User: What is the target, and where does the binder sit on it?

Expert: It is dihydroneopterin aldolase from Synergistaceae, an enzyme of folate synthesis. The site spans a short helix, neighbouring strands and loops, mixing hydrophobic and charged side chains. All structures and outcomes here are computed, so any change in binding is a prediction, not a measurement.

User: The target sequence is: MLTTMTIKGIHFHAFHGALEVERELGQVLEIELSISYDVDPSSLDKDKMPPIMDASVYDIVQKVVMTTKFKAMEGLALEIARRIMLTYSVAELVSVVIRRRQLFIPGDVQSAEVEITVDREDLGEK

The starting design, a 65-residue minibinder, is: MTKEELAIKIFDEENKDKIAEKKKYLEANKDKMSISDKEEFLEEVRKEFTEPYRKAAEKAEKILQ

In silico complex, binder last:
Amino acid sequence: MLTTMTIKGIHFHAFHGALEVERELGQVLEIELSISYDVDPSSLDKDKMPPIMDASVYDIVQKVVMTTKFKAMEGLALEIARRIMLTYSVAELVSVVIRRRQLFIPGDVQSAEVEITVDREDLGEK
Amino acid sequence: MTKEELAIKIFDEENKDKIAEKKKYLEANKDKMSISDKEEFLEEVRKEFTEPYRKAAEKAEKILQ
């Protein structure tokens, strides 16, 4: 059975971006992610623990975001996905959205986002 | 070097002192700022640096033209 866990609205003041002002002053990043994994229906018995713990996923995201400094949001998103897939062997697909509101665009733009979707093949696994 | 890379280098160099000034303010105040306070500060930074970035991109295009 294919199951998807989604965590929405994670916010960090973090120091990623192509501009020095972004890496030195930071910006507020909003992160949404989903993890798709296969689960045996019998493992969903009332006495069984969940295969993936949402609190542990949050801790992985926080650690990557707050201890790295990527110029490209795509790189940050990939590193988040990689760390999740390294931690949870049952994970088959990870989707990461990174949304920014502090855009240096001369125009009326509310936000910009990058979404990546990563499977085991993308990480060089069989 | 791409136009984008050159534009970024021009912007960073031309605004280095302003960025440092704002960093000093942020470091002095960040522990007392909520996430909402930080967003307000960063919105003012965005407004202040958007035109300087546009001008740096214009210079980069001219140089690589």
């Amino acid at each position: 059975m294919l199951t998807t866990m989604t965590i929405k609205g994670i916010h960090f003041h973090a120091f990623h971006g192509a501009l020095e002002v972004e890496r030195e002053l930071g910006q507020v990043l909003e992160i949404e992610l989903s993890i798709s994994y296969d689960v045996d229906p019998s493992s969903l018995d009332k006495d069984k623990m969940p295969p993936i713990m949402d609190a542990s996923v949050y801790d992985i995201v926080q650690k990557v975001v707050m201890t790295t400094k990527f110029k490209a949001m795509e790189g940050l998103a990939l590193e988040i996905a990689r760390r999740i897939m390294l931690t949870y062997s049952v994970a088959e697909l990870v989707s990461v959205v990174i949304r920014r509101r502090q855009l240096f665009i001369p125009g009326d733009v509310q936000s910009a986002e990058v979404e990546i979707t990563v499977d085991r093949e993308d990480l060089g696994e069989k | 070097m791409t136009k984008e890379e050159l534009a970024i280098k021009i912007f960073d160099e031309e605004n280095k002192d302003k960025i440092a000034e704002k960093k000093k303010y942020l470091e002095a105040n960040k522990d007392k700022m909520s996430i909402s306070d930080k967003e307000e500060f960063l919105e003012e930074v965005r407004k202040e640096f958007t035109e300087p970035y546009r001008k740096a991109a214009e210079k980069a295009e001219k140089i690589l033209q």

Taking that as the working design, what is your best estimate of whether F11Q+D12K+I19T+L42S strengthens, weakens or preserves binding?

Expert: Weakens, by this estimate. In the binder's first helix, Phe11 and Ile19 flank target Val21, and Asp12 hydrogen-bonds to the backbone of target Glu20. In the second, Leu42 lies against target Gly26, Gln27 and Gln102. The candidate cannot be placed reliably. Losing hydrophobic surface may matter, but no single change can be blamed.

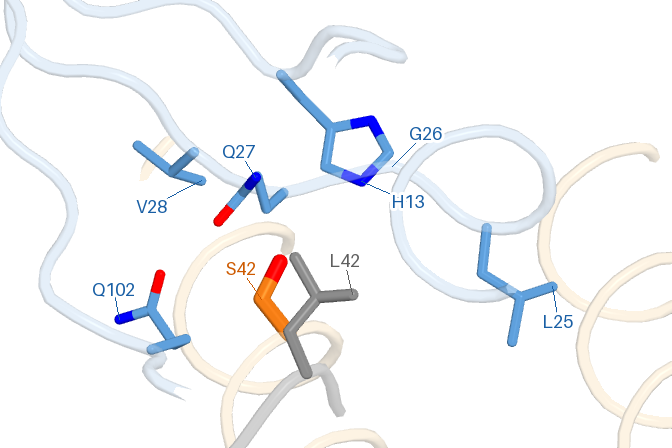
L42S near target Gly26, Gln27 and Gln102, with the old side chain gray, the new one orange and target residues blue. Each close-up shows one of several predicted models, with close polar atoms joined by dashes; the discussion ignores those that don't recur across predictions.

User: What does I35L do to affinity?

Expert: Raises it, in the prediction. Both side chains meet target Val28 from the second helix, so the contacts don't explain the gain, though leucine generally suits helices better. I35L joins the working design.

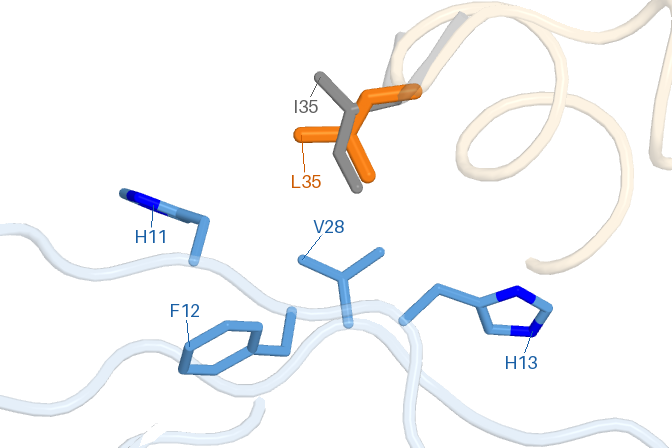
I35L beside target His11, Phe12, His13 and Val28.

User: Does the F49N candidate lose or gain affinity?

Expert: It is predicted to lose a great deal. Phe49, in the second helix, spans target Val21 and Phe104. Asparagine reaches only Phe104, while binder Phe11 also loses Val21 and binder Leu26 loses target His13. A small polar group probably cannot cover this hydrophobic patch.

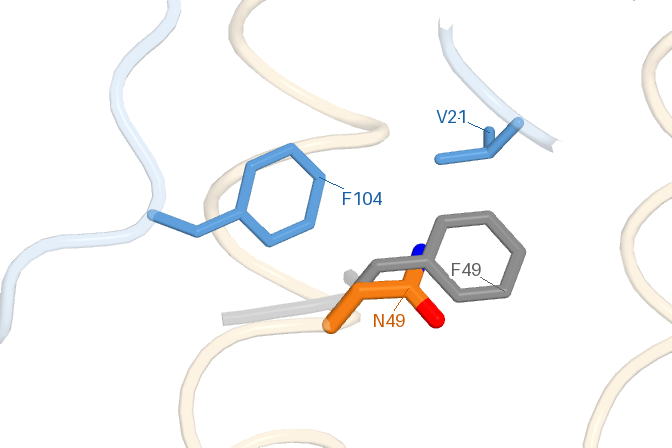
F49N with target Val21 and Phe104.

User: Does K23E+L26R+E39Y+R54M undermine what the working design does well?

Expert: Yes, severely, as modelled, and no dependable bound arrangement emerges. Binder Lys23 has a salt bridge to target Glu24, while binder Leu26 touches target His13 and Leu25. Binder Glu39 and Arg54 meet target Val28 and Pro106, respectively. Reversing the charge facing Glu24 could cause repulsion, but the changes aren't separated.

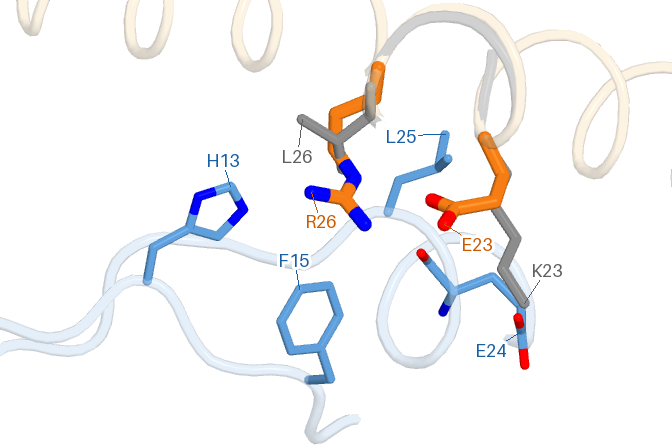
L26R and K23E near target His13, Phe15, Glu24 and Leu25.

User: How does D12E alter the interaction?

Expert: The predicted interaction is diminished. Glutamate keeps the hydrogen bond to target Glu20's backbone, still sits near that residue's negative charge, and adds a salt bridge to target Arg23. However, binder Ile8, Phe11 and Ile19 lose target Ala18, Leu19 and Glu24, respectively. The longer side chain may nudge the first helix out of place.

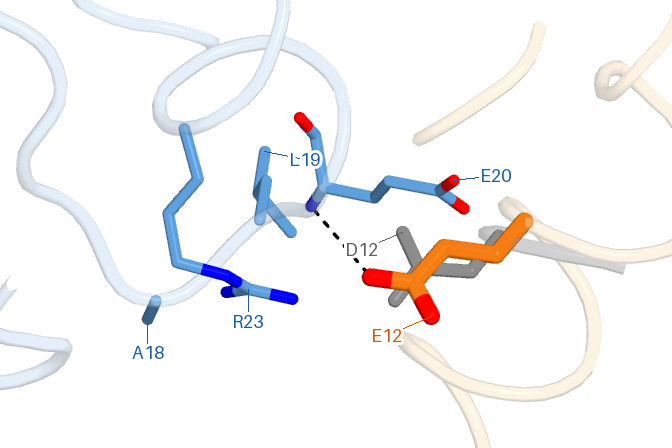
D12E with target Ala18, Leu19, Glu20 and Arg23.

User: Might L26F be expected to bind more poorly?

Expert: Yes, much poorer binding is expected. Leu26, in the first helix, touches target His13 and Leu25, whereas phenylalanine keeps only His13. The rigid ring may fit this space badly despite being hydrophobic.

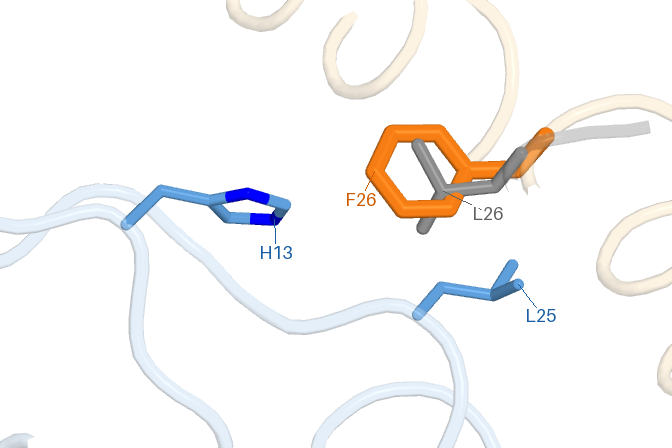
L26F beside target His13 and Leu25.

User: Would you estimate that F11E strengthens, weakens or preserves binding?

Expert: Weakens, by this estimate. Phe11 covers target Leu19 and Val21, and glutamate holds neither, plausibly because a charge suits them poorly. Binder Val45 gains target Phe104 and binder Tyr53 gains Val21, apparently without compensating.

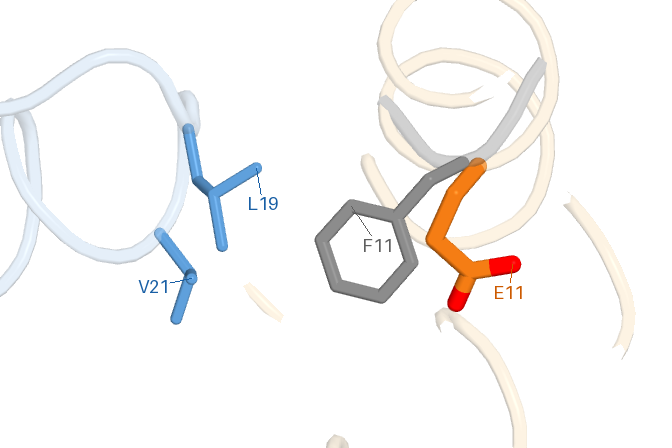
F11E with target Leu19 and Val21.

User: What does Y53P do to affinity?

Expert: Nothing meaningful; predicted affinity holds steady. Tyr53, in the second helix, rests against target Leu19. Proline makes no lasting contact, and binder Thr50 loses target Pro106. Since proline also tends to disrupt helices, this tolerance suggests the region contributes little. Tyr53 stays.

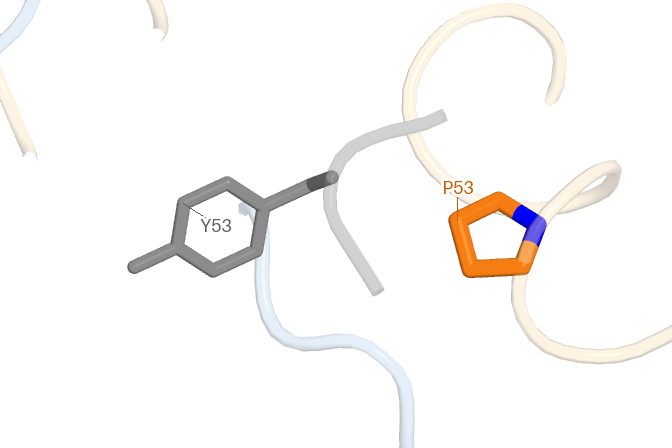
Y53P, with the old binder laid onto the new pose and no target residue close enough to draw.

User: Does Y53I lose or gain affinity?

Expert: Neither, in the prediction. Isoleucine keeps target Leu19 and adds Pro106. Removing or adding contacts here makes little difference, so the position seems permissive. The working design is unchanged.

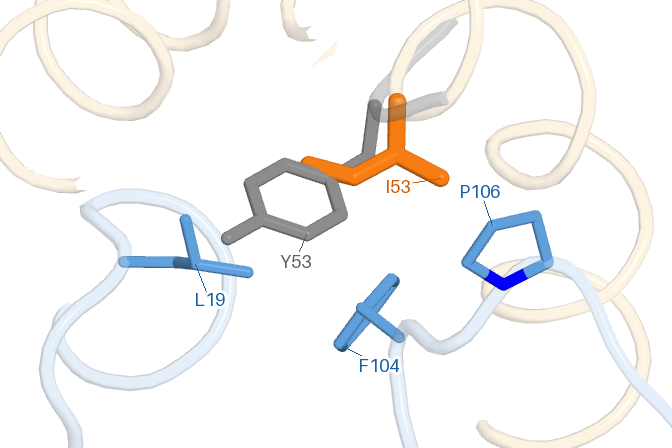
Y53I near target Leu19, Phe104 and Pro106.

User: Does R46L undermine the working design?

Expert: Yes, it is predicted to. Arg46, in the second helix, lies along target Gln102 and Leu103. Leucine keeps both and adds Phe104, while binder Leu35 gains target His13 and binder Glu39 pairs with target Arg101. But binder Phe11, Ile19 and Leu26 lose target Val21, Glu24 and His13, respectively. The second helix may gain at the first's expense.

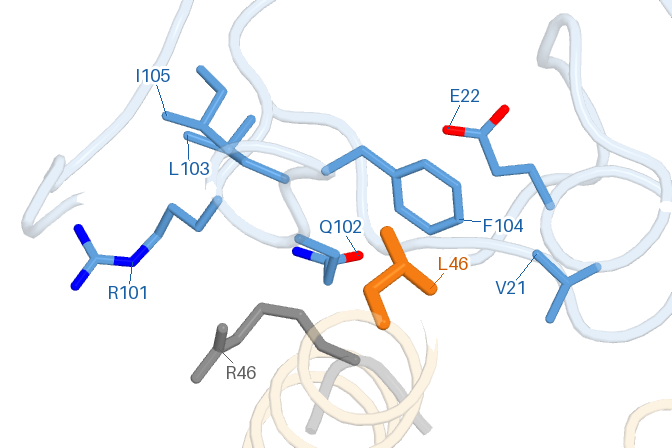
R46L beside target Arg101, Gln102, Leu103 and Phe104.

User: How does K38L alter the interaction?

Expert: The modelled interaction is enhanced. Both residues meet target His13 from the second helix, but leucine may cover the ring without the cost of burying a charge. Binder Thr50 gains target Phe104, although binder Leu26, Glu39 and Leu42 lose target His13, Val28 and Gly26, respectively. K38L is carried forward.

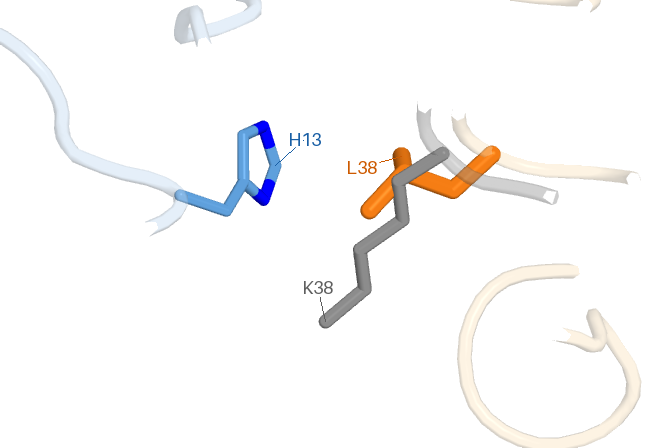
K38L with target His13.

User: Might D31A+E39D+L42G+E48I be expected to bind more poorly?

Expert: No; it is expected to bind better. Unlike Glu39 in the working design, binder Asp39 touches target Val28 and forms a salt bridge with target Arg101. Binder Leu42 contacts target Gln27 and has a backbone hydrogen bond to target Gln102, whereas glycine only grazes Gln102.

Binder Ile19, Leu35 and Val45 gain target Leu25, Val28 and Gln102, respectively, while binder Arg46 loses Gln102. Binder positions 31, in a loop, and 48, in the second helix, stay clear of the target. Removing bulk may let the helix settle closer, but the credit belongs to the set, which enters the working design whole.

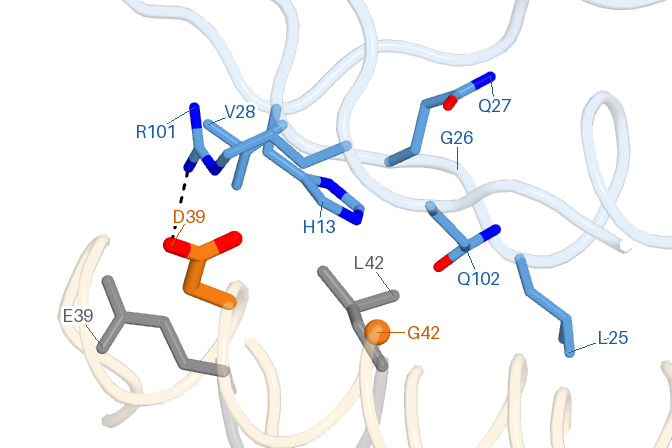
L42G and E39D near target Gln27, Val28, Arg101 and Gln102.

User: What is your estimate for R54Q: stronger, weaker or preserved binding?

Expert: Preserved, by this estimate. Either residue touches target Pro106 from the second helix, so the positive charge appears dispensable. Arg54 stays.

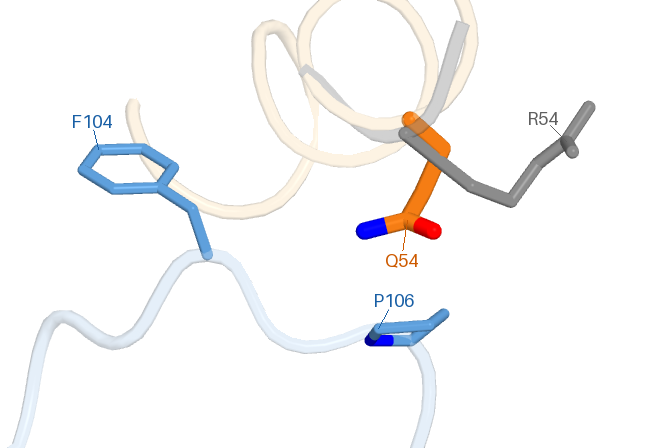
R54Q with target Phe104 and Pro106.

User: What does K3F do to affinity?

Expert: Lowers it sharply, in the prediction. Neither side chain engages the target from this early position in the first helix. Binder Ile19 loses target Leu25, but the contacts don't explain so large a drop. Lys3 stays.

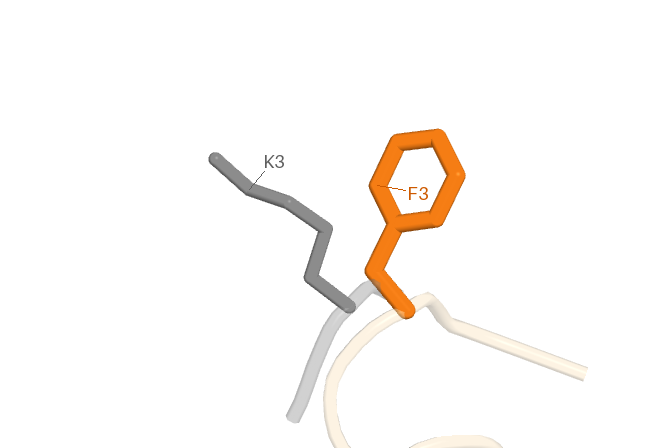
K3F, with no target residue close enough to draw.

User: Does E4D+K22L+A31E+L35I lose or gain affinity?

Expert: Neither gain nor loss is predicted. Binder positions 4 and 31 remain off the interface, and position 22 keeps target Leu25. Binder Leu35 now touches target His11 and Val28, while isoleucine keeps only Val28. Binder Lys23 stops nestling against target Glu24, and binder Arg54 loses target Pro106. Opposing effects could be hidden here, and none of these changes is kept.

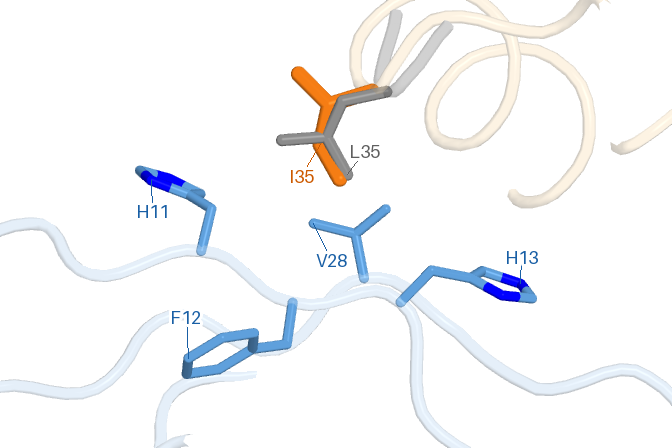
L35I beside target His11, Phe12, His13 and Val28.

User: Does K22L alone undermine the working design?

Expert: No, it keeps pace, as modelled. Both residues touch target Leu25 from the first helix, and lysine's hydrocarbon stem probably supplies what that contact needs. Lys22 stays.

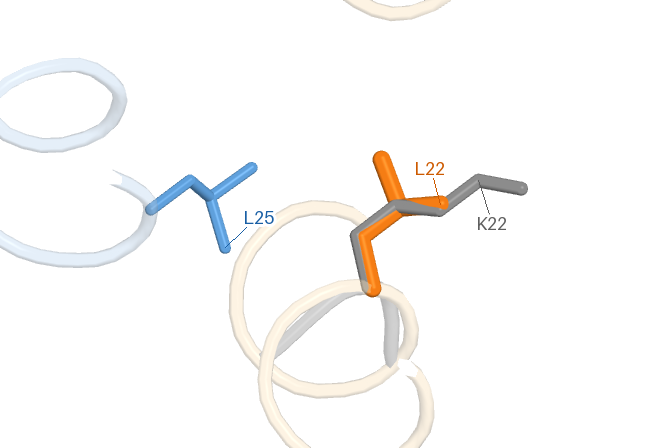
K22L with target Leu25.

User: How does I8F alter the interaction?

Expert: The predicted interaction is greatly diminished. Both side chains meet target Ala18 and Leu19 from the first helix, and binder Leu26 even regains target His13. The contacts leave the loss unexplained, though the ring may be too bulky. Ile8 stays.

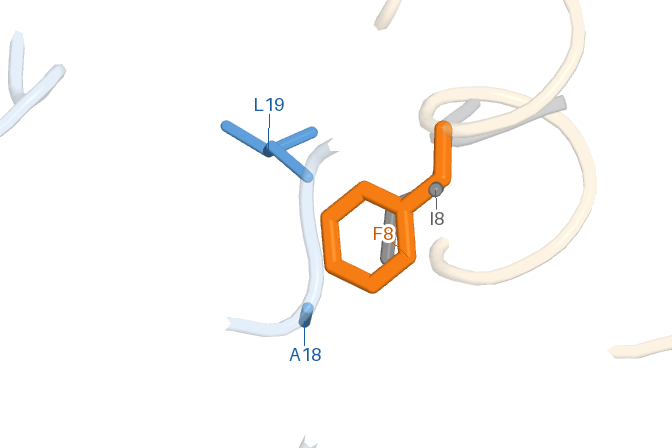
I8F beside target Ala18 and Leu19.

User: Which design is best overall?

Expert: The one carrying D31A+I35L+K38L+E39D+L42G+E48I. It is predicted to bind far better than the start, with a confidently modelled interface.

Its sequence is: MTKEELAIKIFDEENKDKIAEKKKYLEANKAKMSLSDLDEFGEEVRKIFTEPYRKAAEKAEKILQ

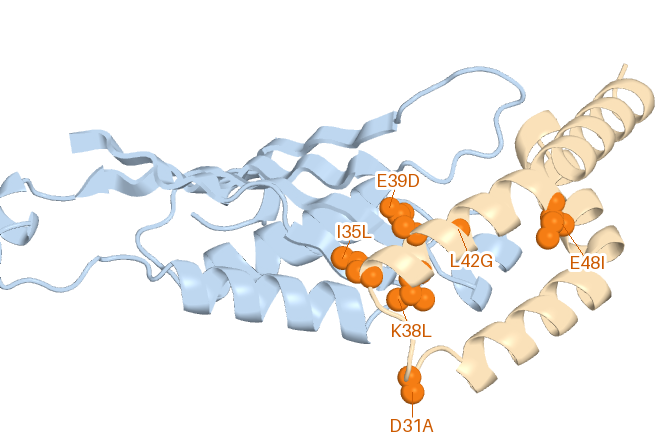
The final complex, with the target pale blue, the binder pale orange and side chains that differ from the start as orange spheres.

User: What does this target want from a binder?

Expert: The predictions favor hydrophobic cover for target Leu19, Val21, Leu25 and Phe104, supplied by binder Phe11 and Phe49 with the aliphatic Ile8 and Leu26. Along the target's strands, they favor leucine at binder positions 35 and 38, facing Val28 and His13.

Among polar residues, they prefer the short Asp12 at target Glu20's backbone and arginine over leucine at binder position 46. Binder Lys23 and Asp39 complement target Glu24 and Arg101, though neither is tested alone, and Gly42 is supported only as part of a set. Binder positions 22, 53 and 54 tolerate the replacements tried.

The predictions argue against polar replacements for the binder's phenylalanines at 11 and 49, and against introducing phenylalanine at 3, 8 or 26. They also caution against chasing a new contact when it loosens the first helix's hold on the target.